# Changing a nanobody against an ArnR1-like winged helix-turn-helix protein

The target was the ArnR1-like winged helix-turn-helix domain-containing protein from Ignisphaera aggregans.

Target sequence: MNRKRNKLLIVMDILETLSRESIAPTRLAIHVNMPYDRLINILRELESKGLIKIVDGSHSRSVVLTDKGLKLLEELRRIKNILSEYGLL

Starting nanobody, numbered sequentially along the chain: DVQLVESGGGLVQPGGSLRLSCAASGDISTFHRMGWYRQAPGKQRELVATIFRRGSTYYADSVKGRFTISRDNAKNTVYLQMNSLRPEDTAVYYCNADVLRRGSGVENYWGQGTLVTVSS

Predicted starting complex, target first:
């Protein structure tokens, strides 16, 4: 069993989770099975590209999906489905 | 503080249609996203459809092609058009909104729900 995911699959997991709800980064790290420090670095990268937003409150931090992030997710789903049809996943 | 009020639920036969409405207090053109969730008896609440501030939409696989989310910013209302209804669509439908605010972060609001029953 391959426990290491490539970056594409990690990004898909993140965007899929955010498509359903806004979520704290600590809870997102548990959901995608990733150490917090590694997740935060990925989130900052995704935010720099406009795919998500990290929203700070006084006592909270949340991650939300943007319109651009949703559009990327839909393209990734389409590509994943195509690859699965050819047995490449 | 945002209030969300759903309407349009009811009893419908399989294959029928319903249109749900969610009226919001406040200017929905500034909301990050609005959406519909549903909860059937004994099940977890699940996302049905969402619409983001700039108009992008997302649908659960179970409703794609049958349900359409839309909004009217002038009326501060989001709609869910439900076509080709099935018994498994029976649930309480909730309106939900995310509002991004400086200082508070993400504020999430729920309506009280409207019951949709699909049965013969």
């Amino acid at each position: 069993m391959n426990r290491k995911r490539n970056k594409l699959l990690i990004v898909m997991d993140i965007l899929e989770t955010l498509s359903r709800e806004s979520i704290a980064p600590t809870r997102l790290a548990i959901h995608v099975n990733m150490p917090y420090d590694r997740l935060i670095n990925i989130l900052r990268e995704l935010e720099s590209k406009g795919l998500i937003k990290i929203v700070d409150g006084s006592h909270s931090r949340s991650v939300v999906l943007t319109d651009k992030g949703l559009k990327l997710l839909e393209e990734l789903r389409r590509i994943k489905n195509i690859l699965s049809e050819y047995g490449l996943l | 503080d945002v209030q969300l009020v759903e309407s349009g639920g009811g009893l419908v036969q399989p294959g029928g249609s319903l249109r749900l409405s969610c009226a919001a207090s406040g200017d929905i053109s500034t909301f990050h996203r609005m959406g519909w969730y549903r909860q059937a008896p004994g099940k977890q609440r699940e996302l049905v459809a969402t619409i983001f501030r700039r108009g992008s939409t997302y649908y659960a696989d179970s409703v794609k092609g049958r349900f359409t989310i839309s909004r009217d910013n002038a009326k501060n209302t989001v709609y869910l058009q439900m076509n080709s209804l099935r018994p498994e669509d029976t649930a309480v439908y909730y309106c939900n909104a995310d509002v991004l605010r400086r200082g508070s972060g993400v504020e999430n609001y729920w309506g009280q729900g409207t019951l949709v029953t699909v049965s013969s």

All structures and shifts in binding described here were predicted, not measured.

## Step 1: F52T

Predicted binding strength for F52T was far lower than for the starting baseline, which stayed. F52, in the binder's CDR2, had packed against target L65, D67 and L70. The variant could not be placed reliably; threonine was probably too small and polar to cover the leucines.

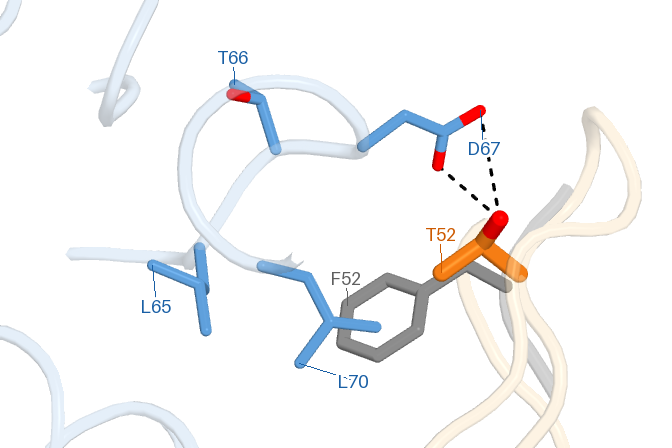
F52T, with the old side chain gray, the new one orange, and target L65, T66, D67 and L70 blue. Throughout, dashed lines are the polar contacts of just the one model drawn; the description keeps to bonds found in a majority of the models.

## Step 2: F52Y+R53S+V106A

F52Y+R53S+V106A produced weaker predicted binding and was dropped. Besides altering F52, it shortened binder R53, which had grazed target D67, and CDR3 residue V106, which had rested on target V55 and S62. No dependable complex emerged, and no single change could be blamed.

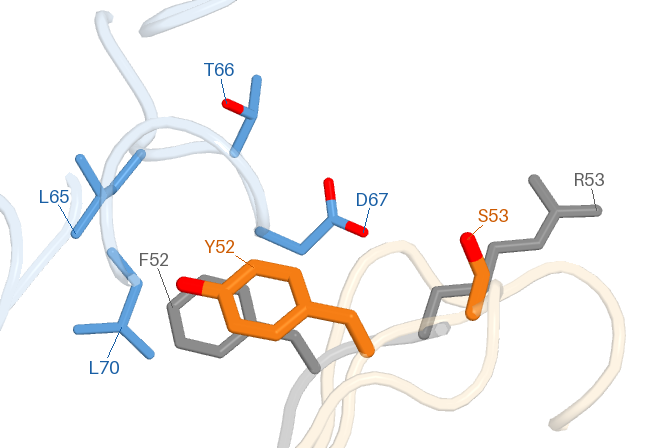
F52Y and R53S beside target L65, T66, D67 and L70.

## Step 3: H32I

The H32I variant was predicted to bind far worse and was discarded. In CDR1, H32 had packed against target V64 and hydrogen-bonded to the target's L65 backbone. Isoleucine's side chain cannot form that bond, a plausible cause, although the variant's placement was uncertain.

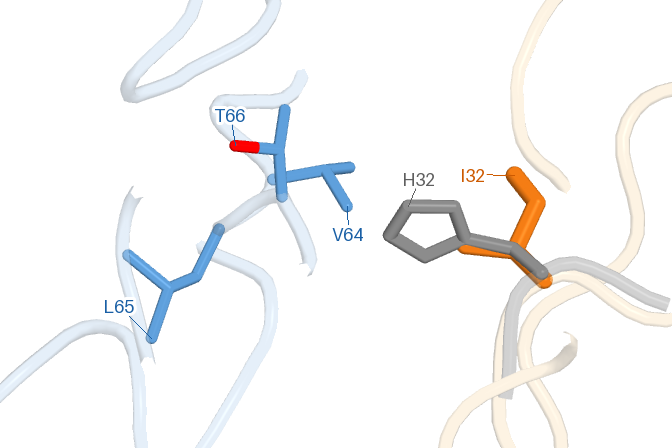
H32I near target V64, L65 and T66.

## Step 4: F52E+Y58F+V106L

The modelled interface for F52E+Y58F+V106L was far worse than the baseline's, so the baseline stood. The changes put a charge where F52 had met leucines, removed the hydroxyl from binder Y58, which had bonded to target R77, and enlarged binder V106. Any could have hurt, and no reliable structure distinguished them.

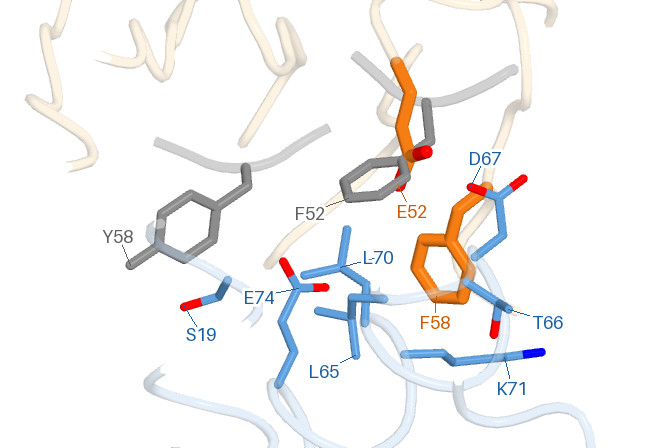
F52E and Y58F with target residues including S19, L65, D67 and L70.

## Step 5: F52Y+R53S+E107Y

Once F52Y+R53S+E107Y was introduced, the predicted interaction weakened, and the set was rejected. Y52 kept the phenylalanine's partners and added target T66, S53 still grazed target D67, and binder position 107 made no lasting contact either way. Binder G103 lost a hydrogen bond to target S58, which may have contributed.

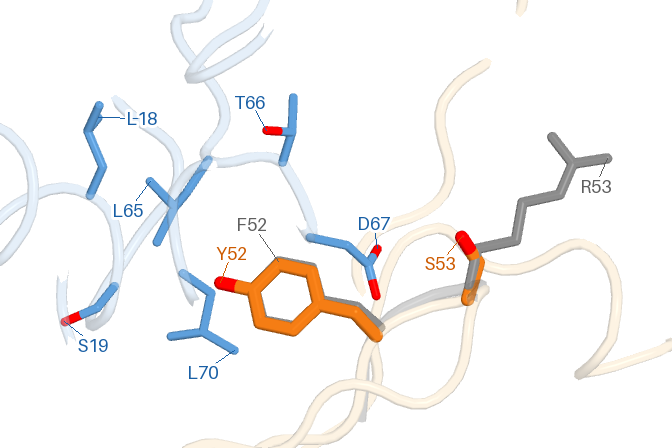
F52Y and R53S with target residues including L65, T66, D67 and L70.

## Step 6: F52S

Computed binding strength for F52S fell far below the baseline's, and F52 stayed. As with threonine, no trustworthy bound arrangement emerged, again suggesting that target L65 and L70 needed a larger, nonpolar partner.

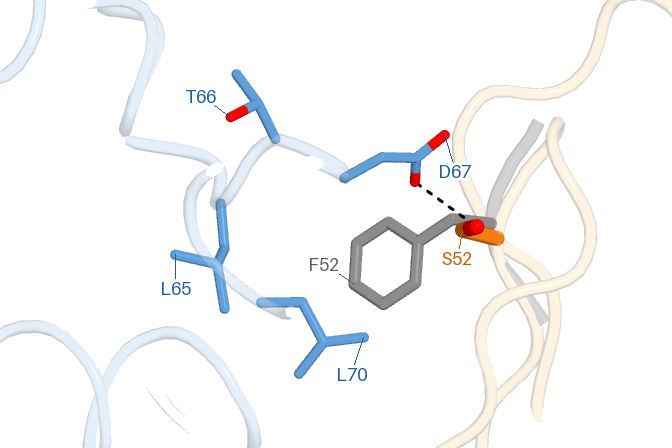
F52S beside target L65, T66, D67 and L70.

## Step 7: H32F+R33Y+R53Y

H32F+R33Y+R53Y produced much weaker predicted binding and was set aside. Phenylalanine could not reproduce the bond from binder H32 to target L65, while the two binder arginines had made little or no steady contact. That cast suspicion on H32F, but the changes were not separated and the complex was uncertain.

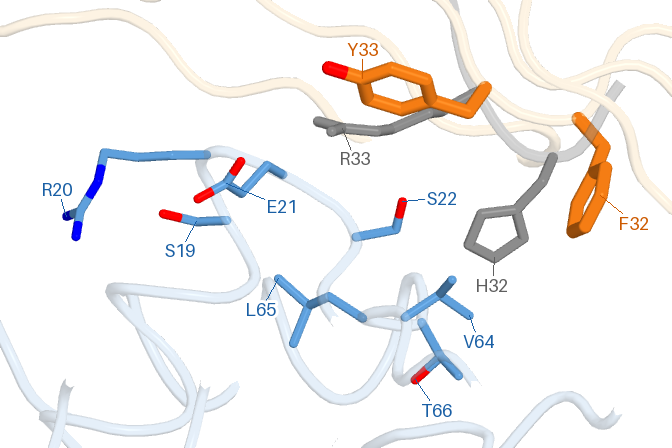
H32F and R33Y laid onto the earlier design's pose, near target R20, S22, V64 and L65.

## Step 8: F52L

The F52L variant was predicted to bind better and became the baseline. Leucine kept contact with target D67 and L70 and traded L65 for T66, while binder Y58 gained packing against target L73. The site apparently wanted hydrophobic bulk without needing an aromatic ring.

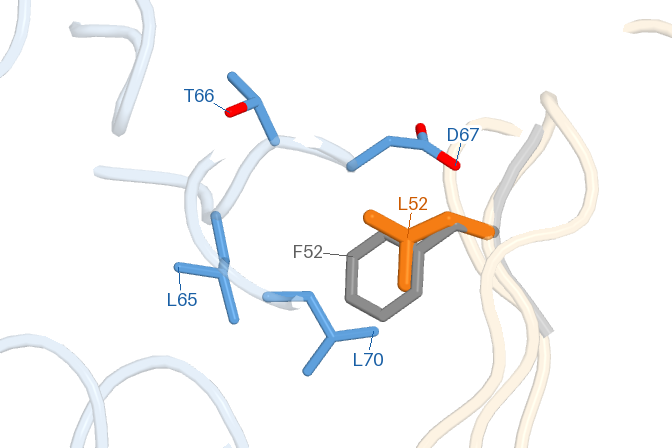
F52L beside target L65, T66, D67 and L70.

## Step 9: H32N

The computed interface for H32N was worse than the baseline's, so histidine remained. Where H32 had packed against target V64 and bonded to the L65 backbone, asparagine only brushed both. Though polar, it may have been too short in this setting.

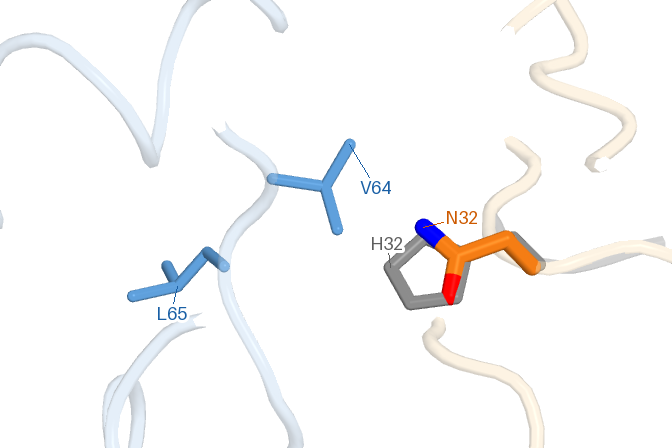
H32N near target V64 and L65.

## Step 10: H32N+Y58N+V99I

Once H32N+Y58N+V99I was introduced, the predicted interaction strengthened, and all three entered the baseline. In CDR2, N58 kept the tyrosine's contact with target L70 and its bond to R77. It gave up packing against target S19, L73 and R77 but bonded to the S19 backbone. Binder N32 again only brushed its partners, and position 99 still made no steady contact.

Since H32N alone had hurt, Y58N was a plausible but unisolated source of the gain. There were apparent costs too: binder L52 left target T66, and target R77 lost a salt bridge to binder D61 while gaining the like-charged binder K64 as a neighbour.

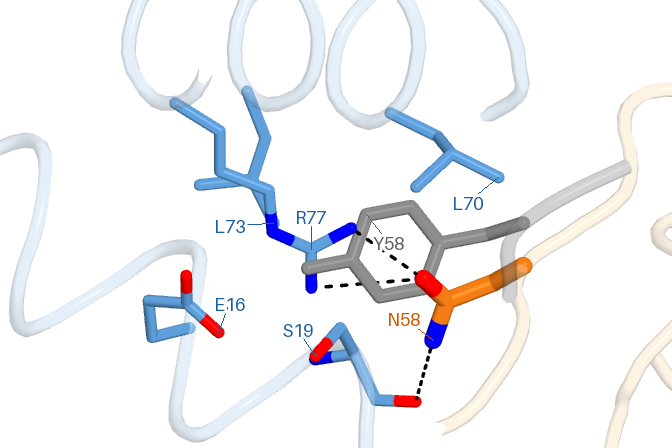
Y58N among target E16, S19, L70, L73 and R77.

## Step 11: R53D

Predicted binding strength for R53D exceeded the baseline's, and it was carried forward. Local contacts did not explain this: an arginine grazing target D67 became a nearby like charge. Elsewhere, binder N32 gained packing against target V64 and a bond to the L65 backbone, while binder L100 loosened from target V55. The benefit may therefore have been indirect.

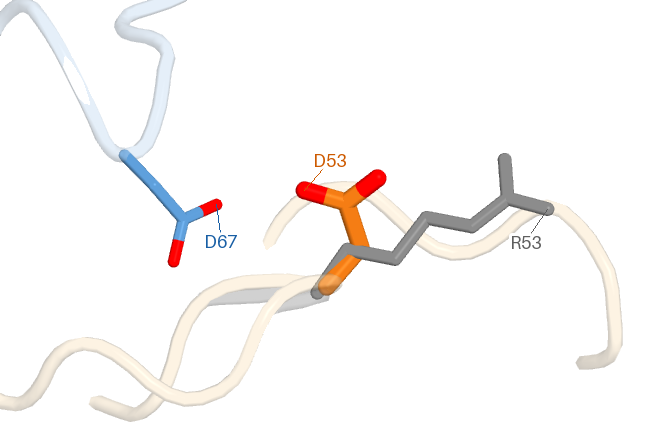
R53D beside target D67.

## Step 12: G105Y

G105Y produced far weaker predicted binding and was dropped. This CDR3 glycine had skimmed target V55, D56 and G57. Tyrosine packed against G57, and binder S104 gained a backbone bond to target D56. However, binder G103 lost its bonds to target S58, and binder N32 its bond to target L65, suggesting that the added bulk displaced the loops.

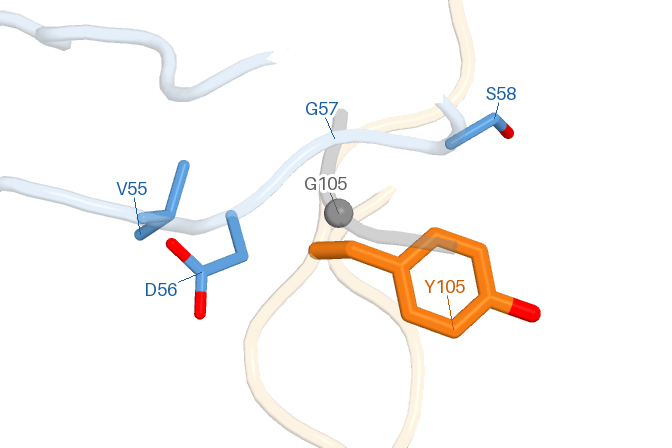
G105Y along target V55, D56, G57 and S58.

## Step 13: N32H+D98L+L100V

The N32H+D98L+L100V variant was predicted to bind about as well as the baseline, which was retained. H32 made the same contacts as N32. In CDR3, D98L exchanged a hydrogen bond to target S22 for packing against target V64, and V100 settled against target V55. Gains and losses may have cancelled.

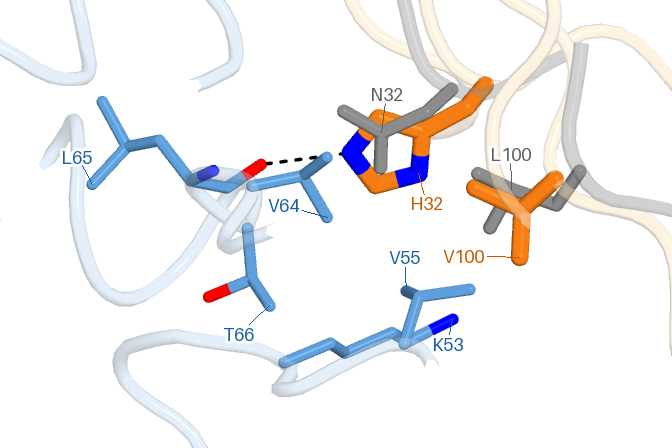
N32H and L100V with target K53, V55, V64, L65 and T66.

## Step 14: L100S

The modelled interface for L100S was far worse than the baseline's, and leucine stayed. Binder L100 had only lightly touched target K53, V55 and V64, so its contacts hardly explained the drop, and the variant had no reliable placement. Leucine perhaps supported the shape of CDR3.

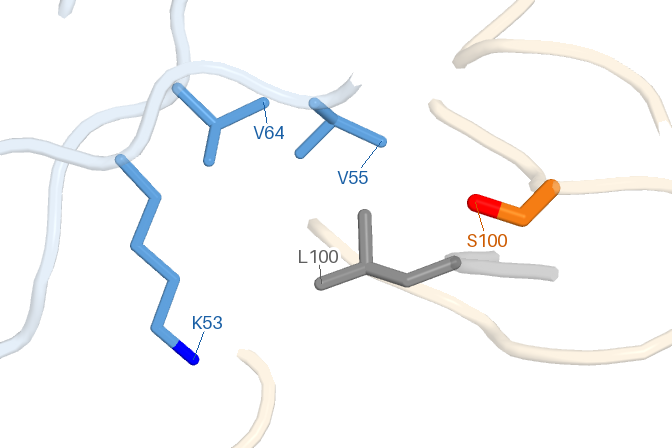
L100S near target K53, V55 and V64.

## Step 15: L100F

Once L100F was introduced, the predicted interaction weakened sharply, and the change was rejected. Phenylalanine packed against target V55, which leucine had merely brushed, but binder N32 lost its bond to target L65. Together with the serine and valine variants, this suggested a preference for moderate, aliphatic bulk.

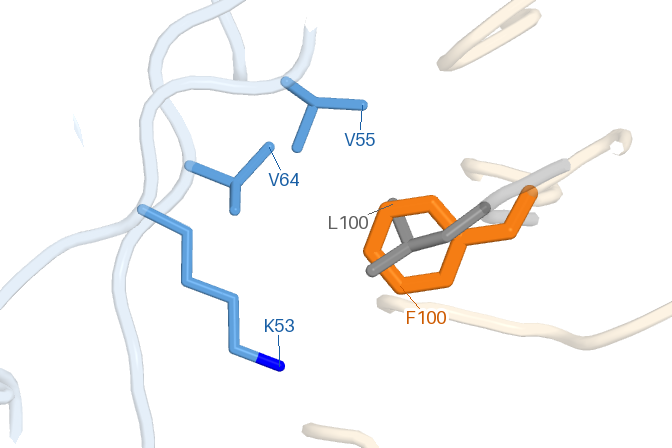
L100F near target K53, V55 and V64.

## Step 16: G105D

Expected binding strength for G105D was far below the baseline's, so glycine remained. Unlike glycine, aspartate hydrogen-bonded to target S58, H59 and S60 and packed against H59. Yet binder G103 and N32 lost their bonds, as they had with tyrosine. The same losses with such different side chains suggested that the loop needed glycine's smallness or flexibility.

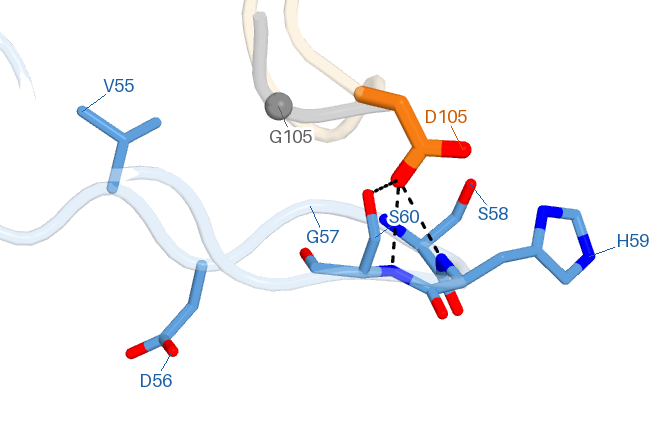
G105D along target V55 through S60.

## Step 17: D98H

D98H produced far weaker predicted binding and was not kept. Histidine preserved the bond to target S22 and added packing there, while binder R33 bonded to the target's R20 backbone and binder L100 met target V55. But binder N32 lost its hold on target V64 and L65, which may have outweighed those additions.

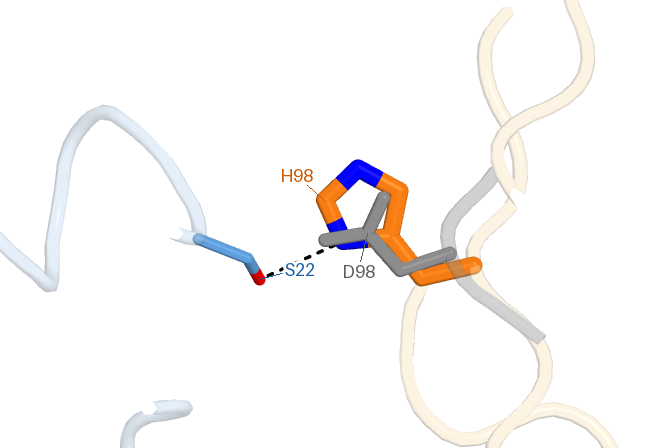
D98H beside target S22.

## The resulting design and what the target favored

The best design carried H32N+F52L+R53D+Y58N+V99I. It was predicted to bind far better than the start, with a confidently modelled interface.

Final sequence: DVQLVESGGGLVQPGGSLRLSCAASGDISTFNRMGWYRQAPGKQRELVATILDRGSTNYADSVKGRFTISRDNAKNTVYLQMNSLRPEDTAVYYCNADILRRGSGVENYWGQGTLVTVSS

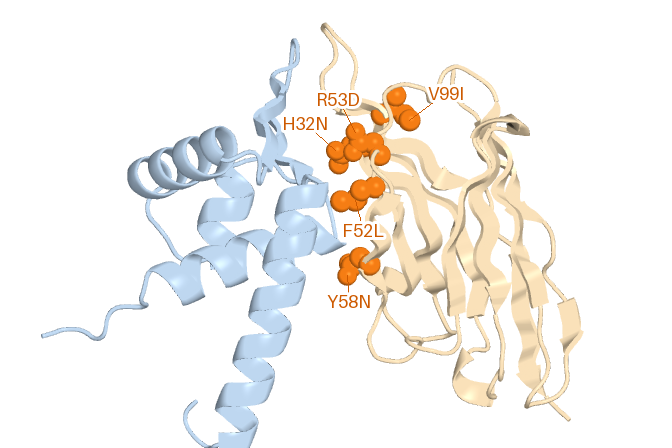
The whole final complex, with the target pale blue, the binder pale orange and side chains that differ from the start as orange spheres.

In CDR2, the predictions favored leucine at 52 against target D67 and L70, with binder R54, G55 and S56 hydrogen-bonding to D67. They also favored aspartate at 53, despite its charge, and a combination containing asparagine at 58, bonded to target R77. Binder position 32 did best with histidine or, in a suitable setting, asparagine reaching the target's L65 backbone.

The favored CDR3 kept D98 bonded to target S22, a medium aliphatic residue at 100, G103 bonded to target S58, glycine at 105, and V106 against target V55 and S62. Framework Y37 and L47 met target R20.

The predictions disfavored small polar residues at binder positions 52 and 100, nonpolar ones at 32, histidine at 98, phenylalanine at 100, and tyrosine or aspartate at 105. New contacts repeatedly failed to compensate when binder N32 or G103 lost its hydrogen bonds.